# Mutating an antibody Fv against a bacterial DUF6883 protein

The starting design is an antibody Fv that has no reliably predicted position on its target, a bacterial DUF6883 domain-containing protein (possibly a single domain of it). All structures and binding changes here come from computation, and none has been measured in the lab.

Target sequence: MKLPKDAVISQDKLLRYLLLPREENDKARFLALAGYTLANWEVLEYDLRQLIAKREVSGVEASPFGTKYEVRGSLTGPNGKVLHVVTVWIKLEATGETRFVTLFPDREVAR

Starting Fv: VH: QITLKESGPTLVKPTQTLTLTCTFSGFSLSTTHVAVSWIRQPPGKALEWLASIASRDKKFYNPSLKSRLTVTKDTSKNQVVLTMTNMDPVDTATYYCARVGFIGFEYWGQGTLVTVSS VL: DIQMTQSPSSLSTSVGDRVTITCRASQDIEDYIAWYQQKPGKAPKLLIYDLDELQSGVASRFSGSGSGTDFTFTISSLQPEDVATYFCQQQYRSTVTFGQGTKLEIK

Backbone model:
């Protein structure tokens, strides 16, 4: 199964969460390895949409708040480097809307 | 306009089974996007989640209490029912039902205090 | 199971002061945190969800921030009606856990 093409990727998730440098849980440093930055944030949004358009759901976990879906795949960033990621999305129980939650390195591949 | 109300016994003896009912108004359980949870709060203590029932009758239980809990829904009566077996004085608490919102519980019942005592 | 540890357990301060309450998760909860207000004898009221989103009808003096395991709830200028107990809650895993609460009073 694939996630819907109209899944929401919040601009705040991109600008304030994924691409904002942090001391701990620094996703921005990880994404910067492939050249994703605050300045080119639209590229990350596009690449996440391409990922869910091309890849099927690789994991499902139900919760009281909605169903979480994992989609595993590769991001080829602006500098040509490939990141292997697990992306997490939730279909909300209250609204039925599917939204981007987070991403992290895919340990199964990133050896 | 959306309300939830807990009903059931307020005094239960140790070892007895507690049955609580949550009755809703302002929305219908027949819609596919409604989920309801049971949460308790011992006097002066933290909230403890007990169980949830979601669309397509999906059920979630607090792992530490799972063997004692059953949650069901009756869409014809617009009700959700919690059953908790083998009650003990440490289970004395206010029991709430709550409707699941985006990443939280948007609507709560007023709560019902259940005292477990000999 | 994910533990949520709040601090301080109680706080007494003055009207107009900035209030800060922190919550630490025992594991990374990917910023899926909510904050509740509970007045004596009443059910909790949801204030903030999804880290920093205000629930409809909630005053703009309330805010949330943080990442990973460390989260902060702030009241920018304390009002008399803000006397209550405040709770954090994680929703990232399939279980639900709450912080133990912070009792807020006015001097």
């Amino acid at each position: 199964m694939k996630l819907p093409k109209d899944a929401v990727i919040s601009q705040d998730k991109l600008l304030r969460y994924l691409l904002l440098p942090r001391e701990e849980n620094d996703k921005a440093r990880f994404l910067a390895l492939a050249g994703y930055t605050l300045a080119n944030w639209e590229v990350l949004e596009y690449d996440l949409r391409q990922l869910i358009a091309k890849r099927e759901v690789s994991g499902v976990e139900a919760s009281p708040f909605g169903t979480k879906y994992e989609v595993r795949g590769s991001l080829t960033g602006p500098n040509g480097k490939v990141l292997h990621v697990v992306t997490v999305w939730i279909k909300l129980e209250a609204t039925g809307e599917t939204r981007f939650v987070t991403l992290f390195p895919d340990r199964e591949v990133a050896r | 306009q959306i309300t939830l109300k807990e009903s059931g016994p307020t005094l239960v003896k140790p070892t007895q089974t507690l049955t609580l009912t949550c009755t809703f108004s302002g929305f219908s359980l027949s819609t596919t996007h409604v989920a309801v949870s049971w949460i308790r709060q011992p006097p002066g203590k933290a909230l403890e989640w007990l169980a949830s029932i979601a669309s397509r009758d999906k059920k979630f239980y607090n792992p530490s209490l799972k063997s004692r809990l059953t949650v069901t829904k009756d869409t014809s009566k617009n009700q959700v029912v919690l059953t908790m077996t083998n009650m003990d004085p440490v289970d004395t608490a206010t029991y709430y039902c709550a409707r699941v919102g985006f990443i939280g519980f948007e609507y709560w019942g007023q709560g019902t205090l259940v005292t477990v005592s000999s | 199971d994910i533990q949520m540890t709040q601090s301080p357990s109680s706080l007494s301060t003055s009207v107009g002061d900035r209030v800060t309450i922190t919550c630490r998760a025992s594991q990374d909860i990917e910023d899926y945190i909510a904050w509740y207000q509970q007045k004596p004898g009443k059910a909790p009221k949801l204030l903030i969800y999804d880290l920093d989103e205000l629930q409809s009808g909630v005053a703009s003096r309330f805010s949330g921030s943080g990442s990973g395991t460390d989260f902060t709830f702030t009241i920018s200028s304390l009002q008399p009606e803000d006397v209550a107990t405040y709770f954090c809650q994680q929703q990232y895993r399939s279980t639900v856990t709450f912080g133990q609460g912070t009792k807020l009073e006015i001097k």

Residues are numbered sequentially along each chain, not by an antibody scheme. Binder residues are marked VH or VL, and each variant is compared with the parent sequence, meaning the best design so far.

## VH Ser55→Ile

This mutation swaps a small hydroxyl side chain in CDR-H2, with no assignable target partner, for a branched hydrocarbon. The variant underperforms in silico and is dropped. Neither version docks convincingly, so contacts cannot explain the difference.

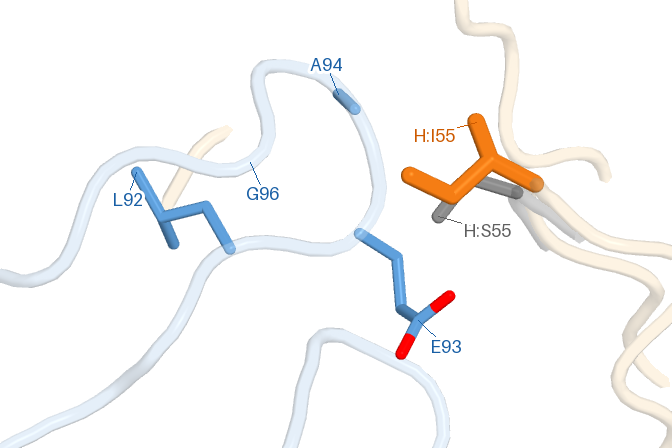
VH Ser55→Ile near target Leu92, Glu93, Ala94 and Gly96, with the old binder laid onto the new pose; the old side chain is gray, the new one orange and the target residues blue. Throughout, dashed lines are the polar contacts of just the one model drawn; only those that persist from model to model count as bonds in the text.

## VH His33→Tyr

In CDR-H1, a histidine with no dependable contacts becomes a larger aromatic. The ranking hardly moves, the placement stays uncertain, and the parent sequence keeps histidine.

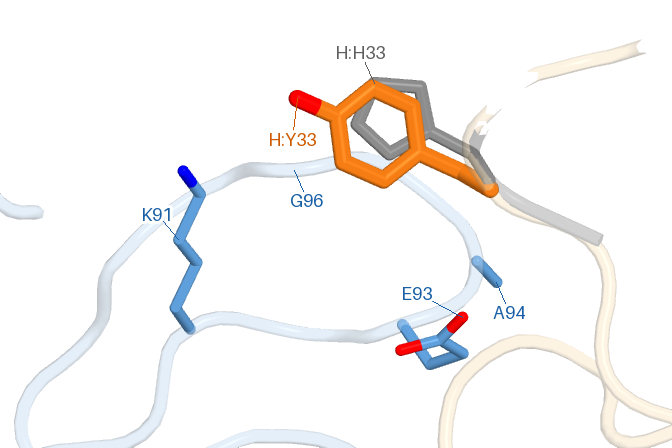
VH His33→Tyr with target Lys91, Glu93, Ala94 and Gly96.

## VH His33→Gln

The same histidine now becomes glutamine, which is polar but has no ring. This is predicted to be tolerated, without benefit. The Fv still lacks a settled pose, and the mutation is not kept.

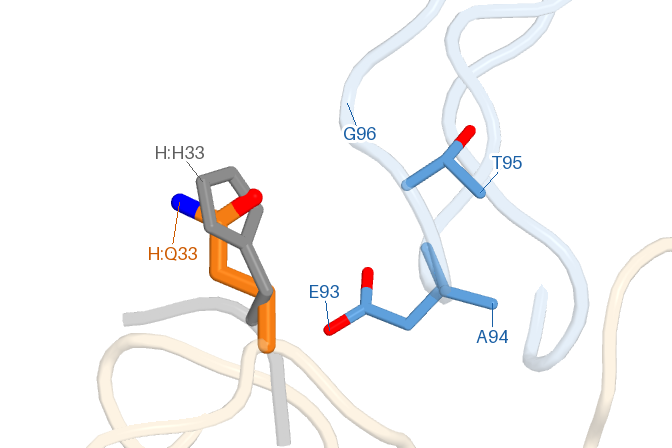
VH His33→Gln beside target Glu93, Ala94, Thr95 and Gly96.

## VH Ala35→Leu

Further along CDR-H1, leucine adds bulk in place of an alanine whose partners are undefined. The calculation disfavors it, so alanine stays. The position may have little room, but there is no trustworthy pose to check that against.

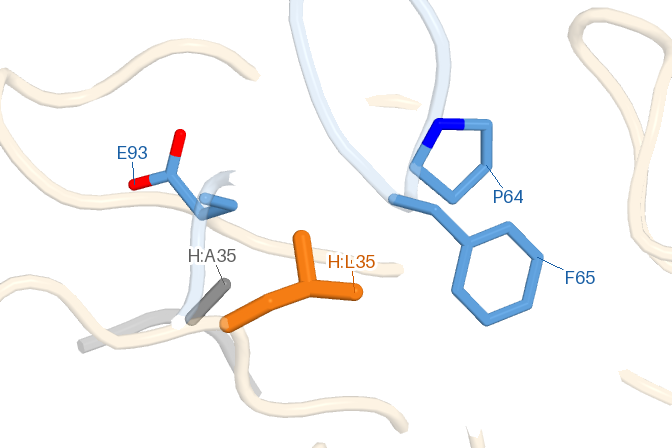
VH Ala35→Leu with target Pro64, Phe65 and Glu93.

## VH Ser52→Tyr

A CDR-H2 serine, also without reliable contacts, gives way to a much larger phenol. The variant ranks lower and is set aside. Crowding is again only a guess, because the docking remains unresolved.

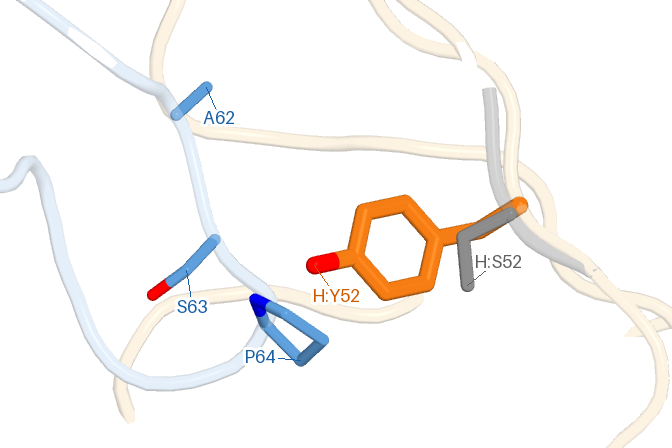
VH Ser52→Tyr near target Ala62, Ser63 and Pro64, with the old binder laid onto the new pose.

## VL Gln91→Trp

Tryptophan replaces a CDR-L3 glutamine that has no established partner. The result is about level with the parent sequence, which is retained. A large ring at this position does not settle the Fv on the target.

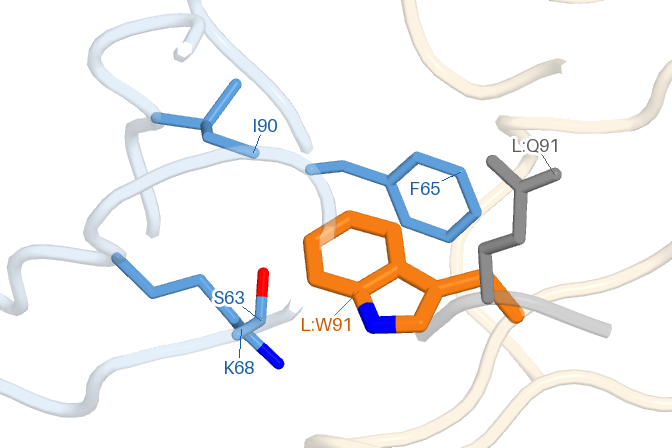
VL Gln91→Trp among target Ser63, Phe65, Lys68 and Ile90.

## VL Asp52→Phe

In CDR-L2, an aspartate with no assignable contacts becomes an uncharged aromatic. This variant outperforms the parent sequence in silico by a wide margin and takes its place.

The Fv now has a well-defined pose, with the ring against the target's helical residues Asp12, Lys13 and Arg16. Although this patch is charged, lysine and arginine have long hydrocarbon stems that a flat ring can cover. Removing a negative charge near target Asp12 may contribute too.

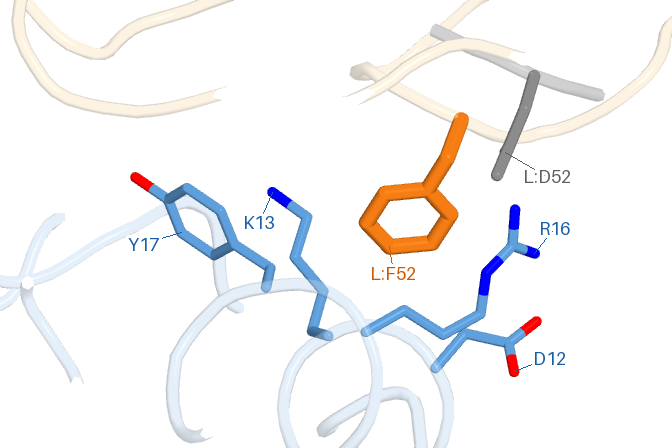
VL Asp52→Phe with target Asp12, Lys13, Arg16 and Tyr17.

## VH His33→Tyr, with VL Phe52 present

In the docked parent sequence, VH His33 only grazes target Glu93 and Ala94. Changing it to tyrosine is predicted to be neutral, and histidine stays.

The tyrosine lies against target Ala94, Thr95 and Gly96, while VL Val96 gains contact with target Pro64. Extra contact along this loop apparently adds little.

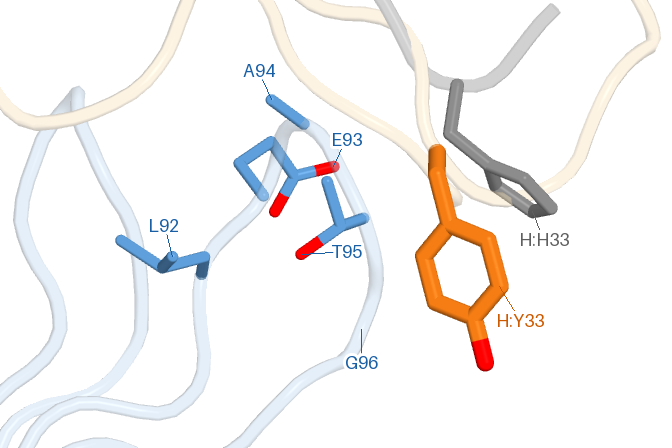
VH His33→Tyr alongside target Leu92, Glu93, Ala94, Thr95 and Gly96.

## VH Gly104→Asp

A CDR-H3 glycine that brushes target Phe65 acquires an acidic side chain. The variant ranks about the same and is not carried forward.

Aspartate is similarly marginal against Phe65. Elsewhere, VH Ile103 gains packing with target Ile90, while VL Tyr32 loses it with target Lys68, Ile90 and Val101. These shifts may cancel, or the tyrosine's contacts may be worth little.

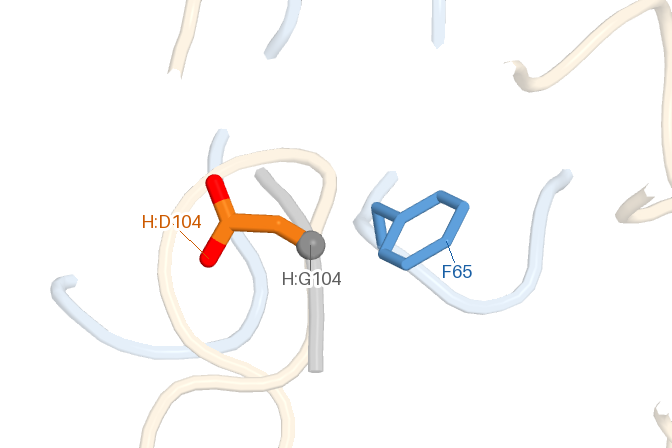
VH Gly104→Asp next to target Phe65.

## VH Phe60→Thr

VH Phe60 in CDR-H2 rests across target Ala62, Ser63 and Pro64, and threonine offers a shorter, more polar side chain. The mutation is predicted to be severely damaging, so phenylalanine remains.

The variant can no longer be placed reliably. Aromatic rings pack well against proline and small residues, and this one probably supplies an anchor that threonine is too short to replace.

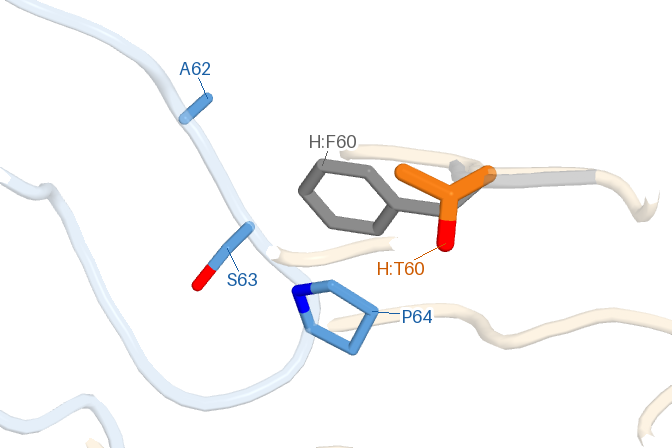
VH Phe60→Thr with target Ala62, Ser63 and Pro64, the variant laid onto the earlier design's pose.

## VL Tyr32→Leu

The CDR-L1 tyrosine that contacts target Lys68, Ile90 and Val101 becomes a smaller aliphatic residue. The calculation favors this variant, making it the new parent sequence.

Leucine keeps the contact with Val101, and its neighbors change partners. VL Glu30 takes over the salt bridge to target Lys68 from VL Asp31, which now hydrogen-bonds to target Tyr17 and packs against it. The gain plausibly comes from a better fit of the whole loop once the ring is gone.

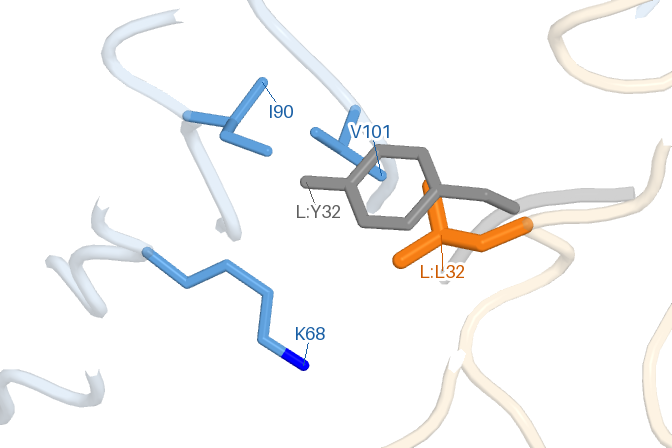
VL Tyr32→Leu facing target Lys68, Ile90 and Val101.

## VL Leu32→Phe

That leucine, seated on target Val101, is exchanged for a ring without tyrosine's hydroxyl. The change is expected to hurt, and leucine is kept.

Phenylalanine reaches target Lys68, Val88 and Val101, and VL Glu30 adds contact with target Phe104, so more contact need not mean a better design. Both aromatics trail leucine, which suggests that ring size or shape matters here, beyond any effect of the hydroxyl.

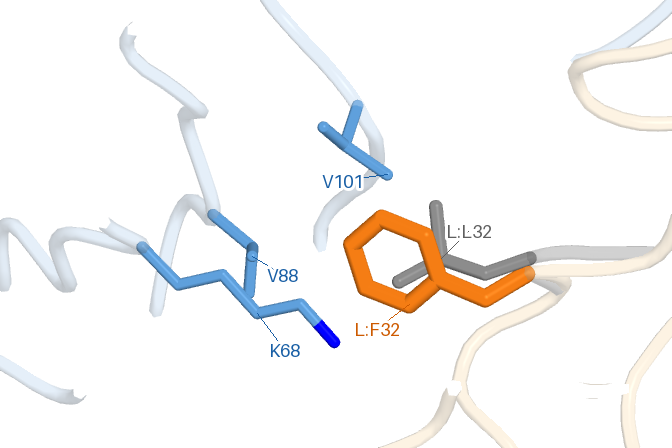
VL Leu32→Phe with target Lys68, Val88 and Val101.

## VH Phe105→Tyr

This mutation adds a hydroxyl to a CDR-H3 ring that leans on target Phe65. It is predicted to be tolerated but no better, leaving the parent sequence unchanged. Tyrosine makes the same contact, so the shared ring probably does the work.

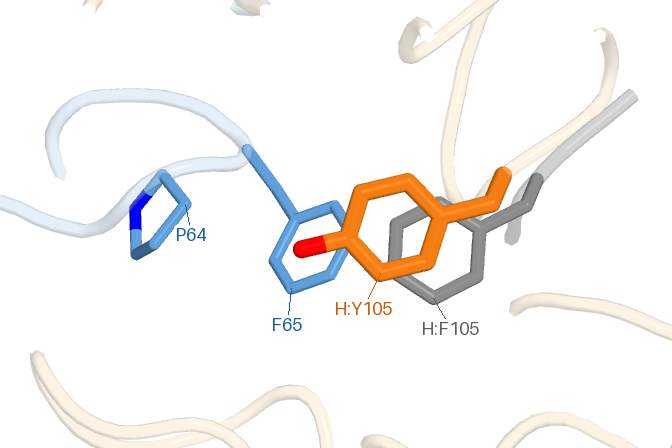
VH Phe105→Tyr near target Pro64 and Phe65.

## VH Ile103→Leu

VH Ile103 in CDR-H3, in only glancing contact with target Phe65, Ile90 and Leu92, is replaced by its isomer. Leucine is predicted to be advantageous and joins the parent sequence.

It now sits against target Leu92, although VL Val96 loses its packing with target Phe65. Moving the branch one carbon away from the backbone seems to let the same hydrophobic volume fit this surface better.

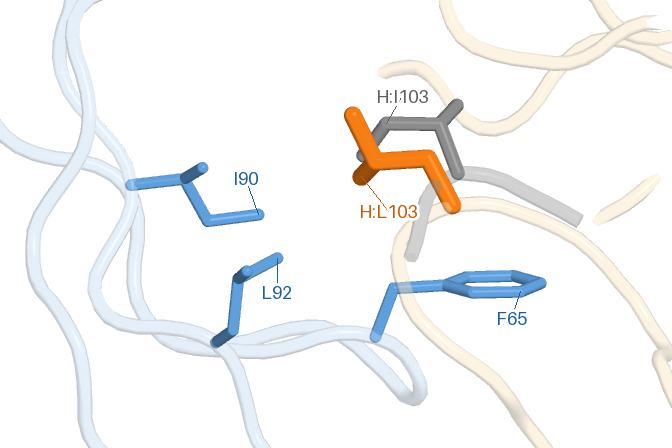
VH Ile103→Leu among target Phe65, Ile90 and Leu92.

## VH His33→Tyr, with VL Leu32 and VH Leu103 also present

VH His33 still just skims target Glu93 and Ala94 when tyrosine is introduced in this background. The calculation shows no real preference, and histidine is retained.

Tyrosine again covers target Ala94, Thr95 and Gly96, and VH Lys58 gains a salt bridge to target Glu93. The contacts do not explain why these additions bring no advantage.

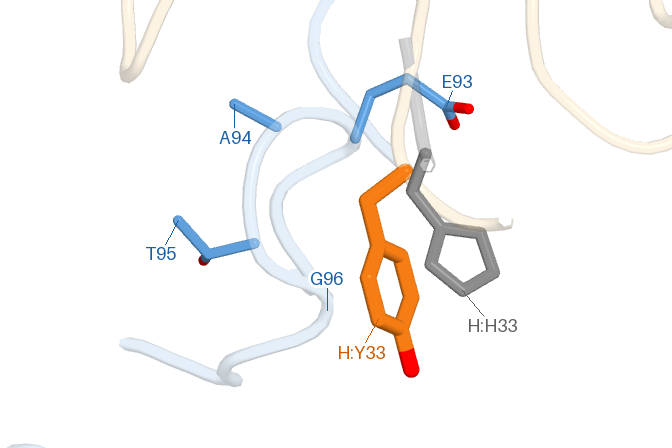
VH His33→Tyr with target Glu93, Ala94, Thr95 and Gly96.

## VL Phe52→Tyr

VL Phe52, by now touching target Asp12, Lys13, Arg16 and Tyr17, receives a hydroxyl. The variant ranks lower, so phenylalanine stays.

Tyrosine holds on to Asp12, Arg16 and Tyr17 but trades packing against Lys13 for a hydrogen bond to its backbone. That bond may not repay the lost packing and the cost of stripping water from the hydroxyl.

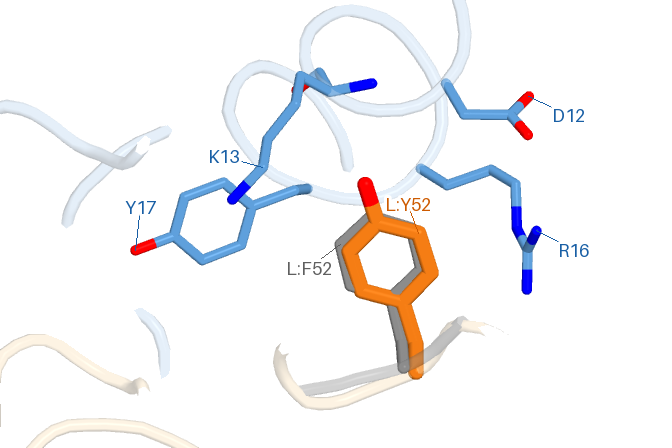
VL Phe52→Tyr beside target Asp12, Lys13, Arg16 and Tyr17.

## VH Ile103→Leu / VL Tyr32→Leu / VL Asp52→Phe

The best design overall combines these three mutations. It ranks far higher than the start and has a confidently predicted interface.

Final Fv: VH: QITLKESGPTLVKPTQTLTLTCTFSGFSLSTTHVAVSWIRQPPGKALEWLASIASRDKKFYNPSLKSRLTVTKDTSKNQVVLTMTNMDPVDTATYYCARVGFLGFEYWGQGTLVTVSS VL: DIQMTQSPSSLSTSVGDRVTITCRASQDIEDLIAWYQQKPGKAPKLLIYDLFELQSGVASRFSGSGSGTDFTFTISSLQPEDVATYFCQQQYRSTVTFGQGTKLEIK

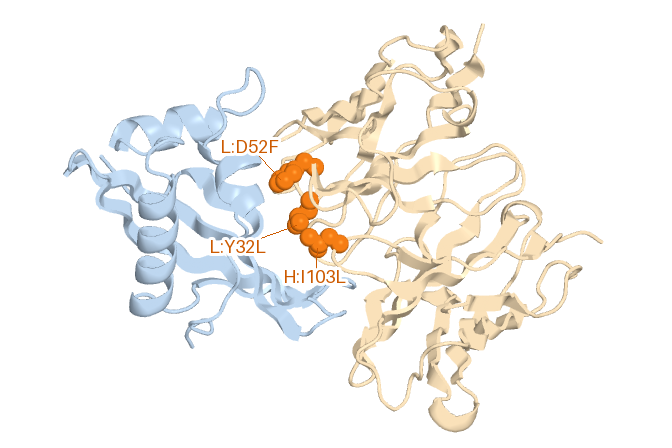
The whole final complex, with the target pale blue, the binder pale orange and the side chains that differ from the start as orange spheres.

## What this target wants from a binder

The predictions favor two phenylalanine anchors: VL Phe52 on the target helix around Lys13 and Arg16, and VH Phe60 over target Ala62 to Pro64. They also favor leucine at VL 32, against target Val101 and Lys68, and at VH 103, against target Leu92. Target Phe65 is met by VH Val100, VL Gln91 and a ring at VH 105, where phenylalanine and tyrosine serve about equally.

Polar contacts complete the modelled interface. VL Glu30 and VL Asp50 form salt bridges with target Lys68 and Lys13, respectively, while VL Asp31 hydrogen-bonds to target Tyr17 and VH Ser55 to target Glu93.

The calculations argue against aspartate or tyrosine at VL 52, threonine at VH 60, and either tested aromatic at VL 32. They also disfavor the bulkier replacements for VH Ala35, VH Ser52 and VH Ser55. All three touch the target in the final model, though they are tested only before a pose emerges. Added contact at VH 33 earns nothing, and overall the predictions reward well-fitted hydrophobic side chains more than sheer size.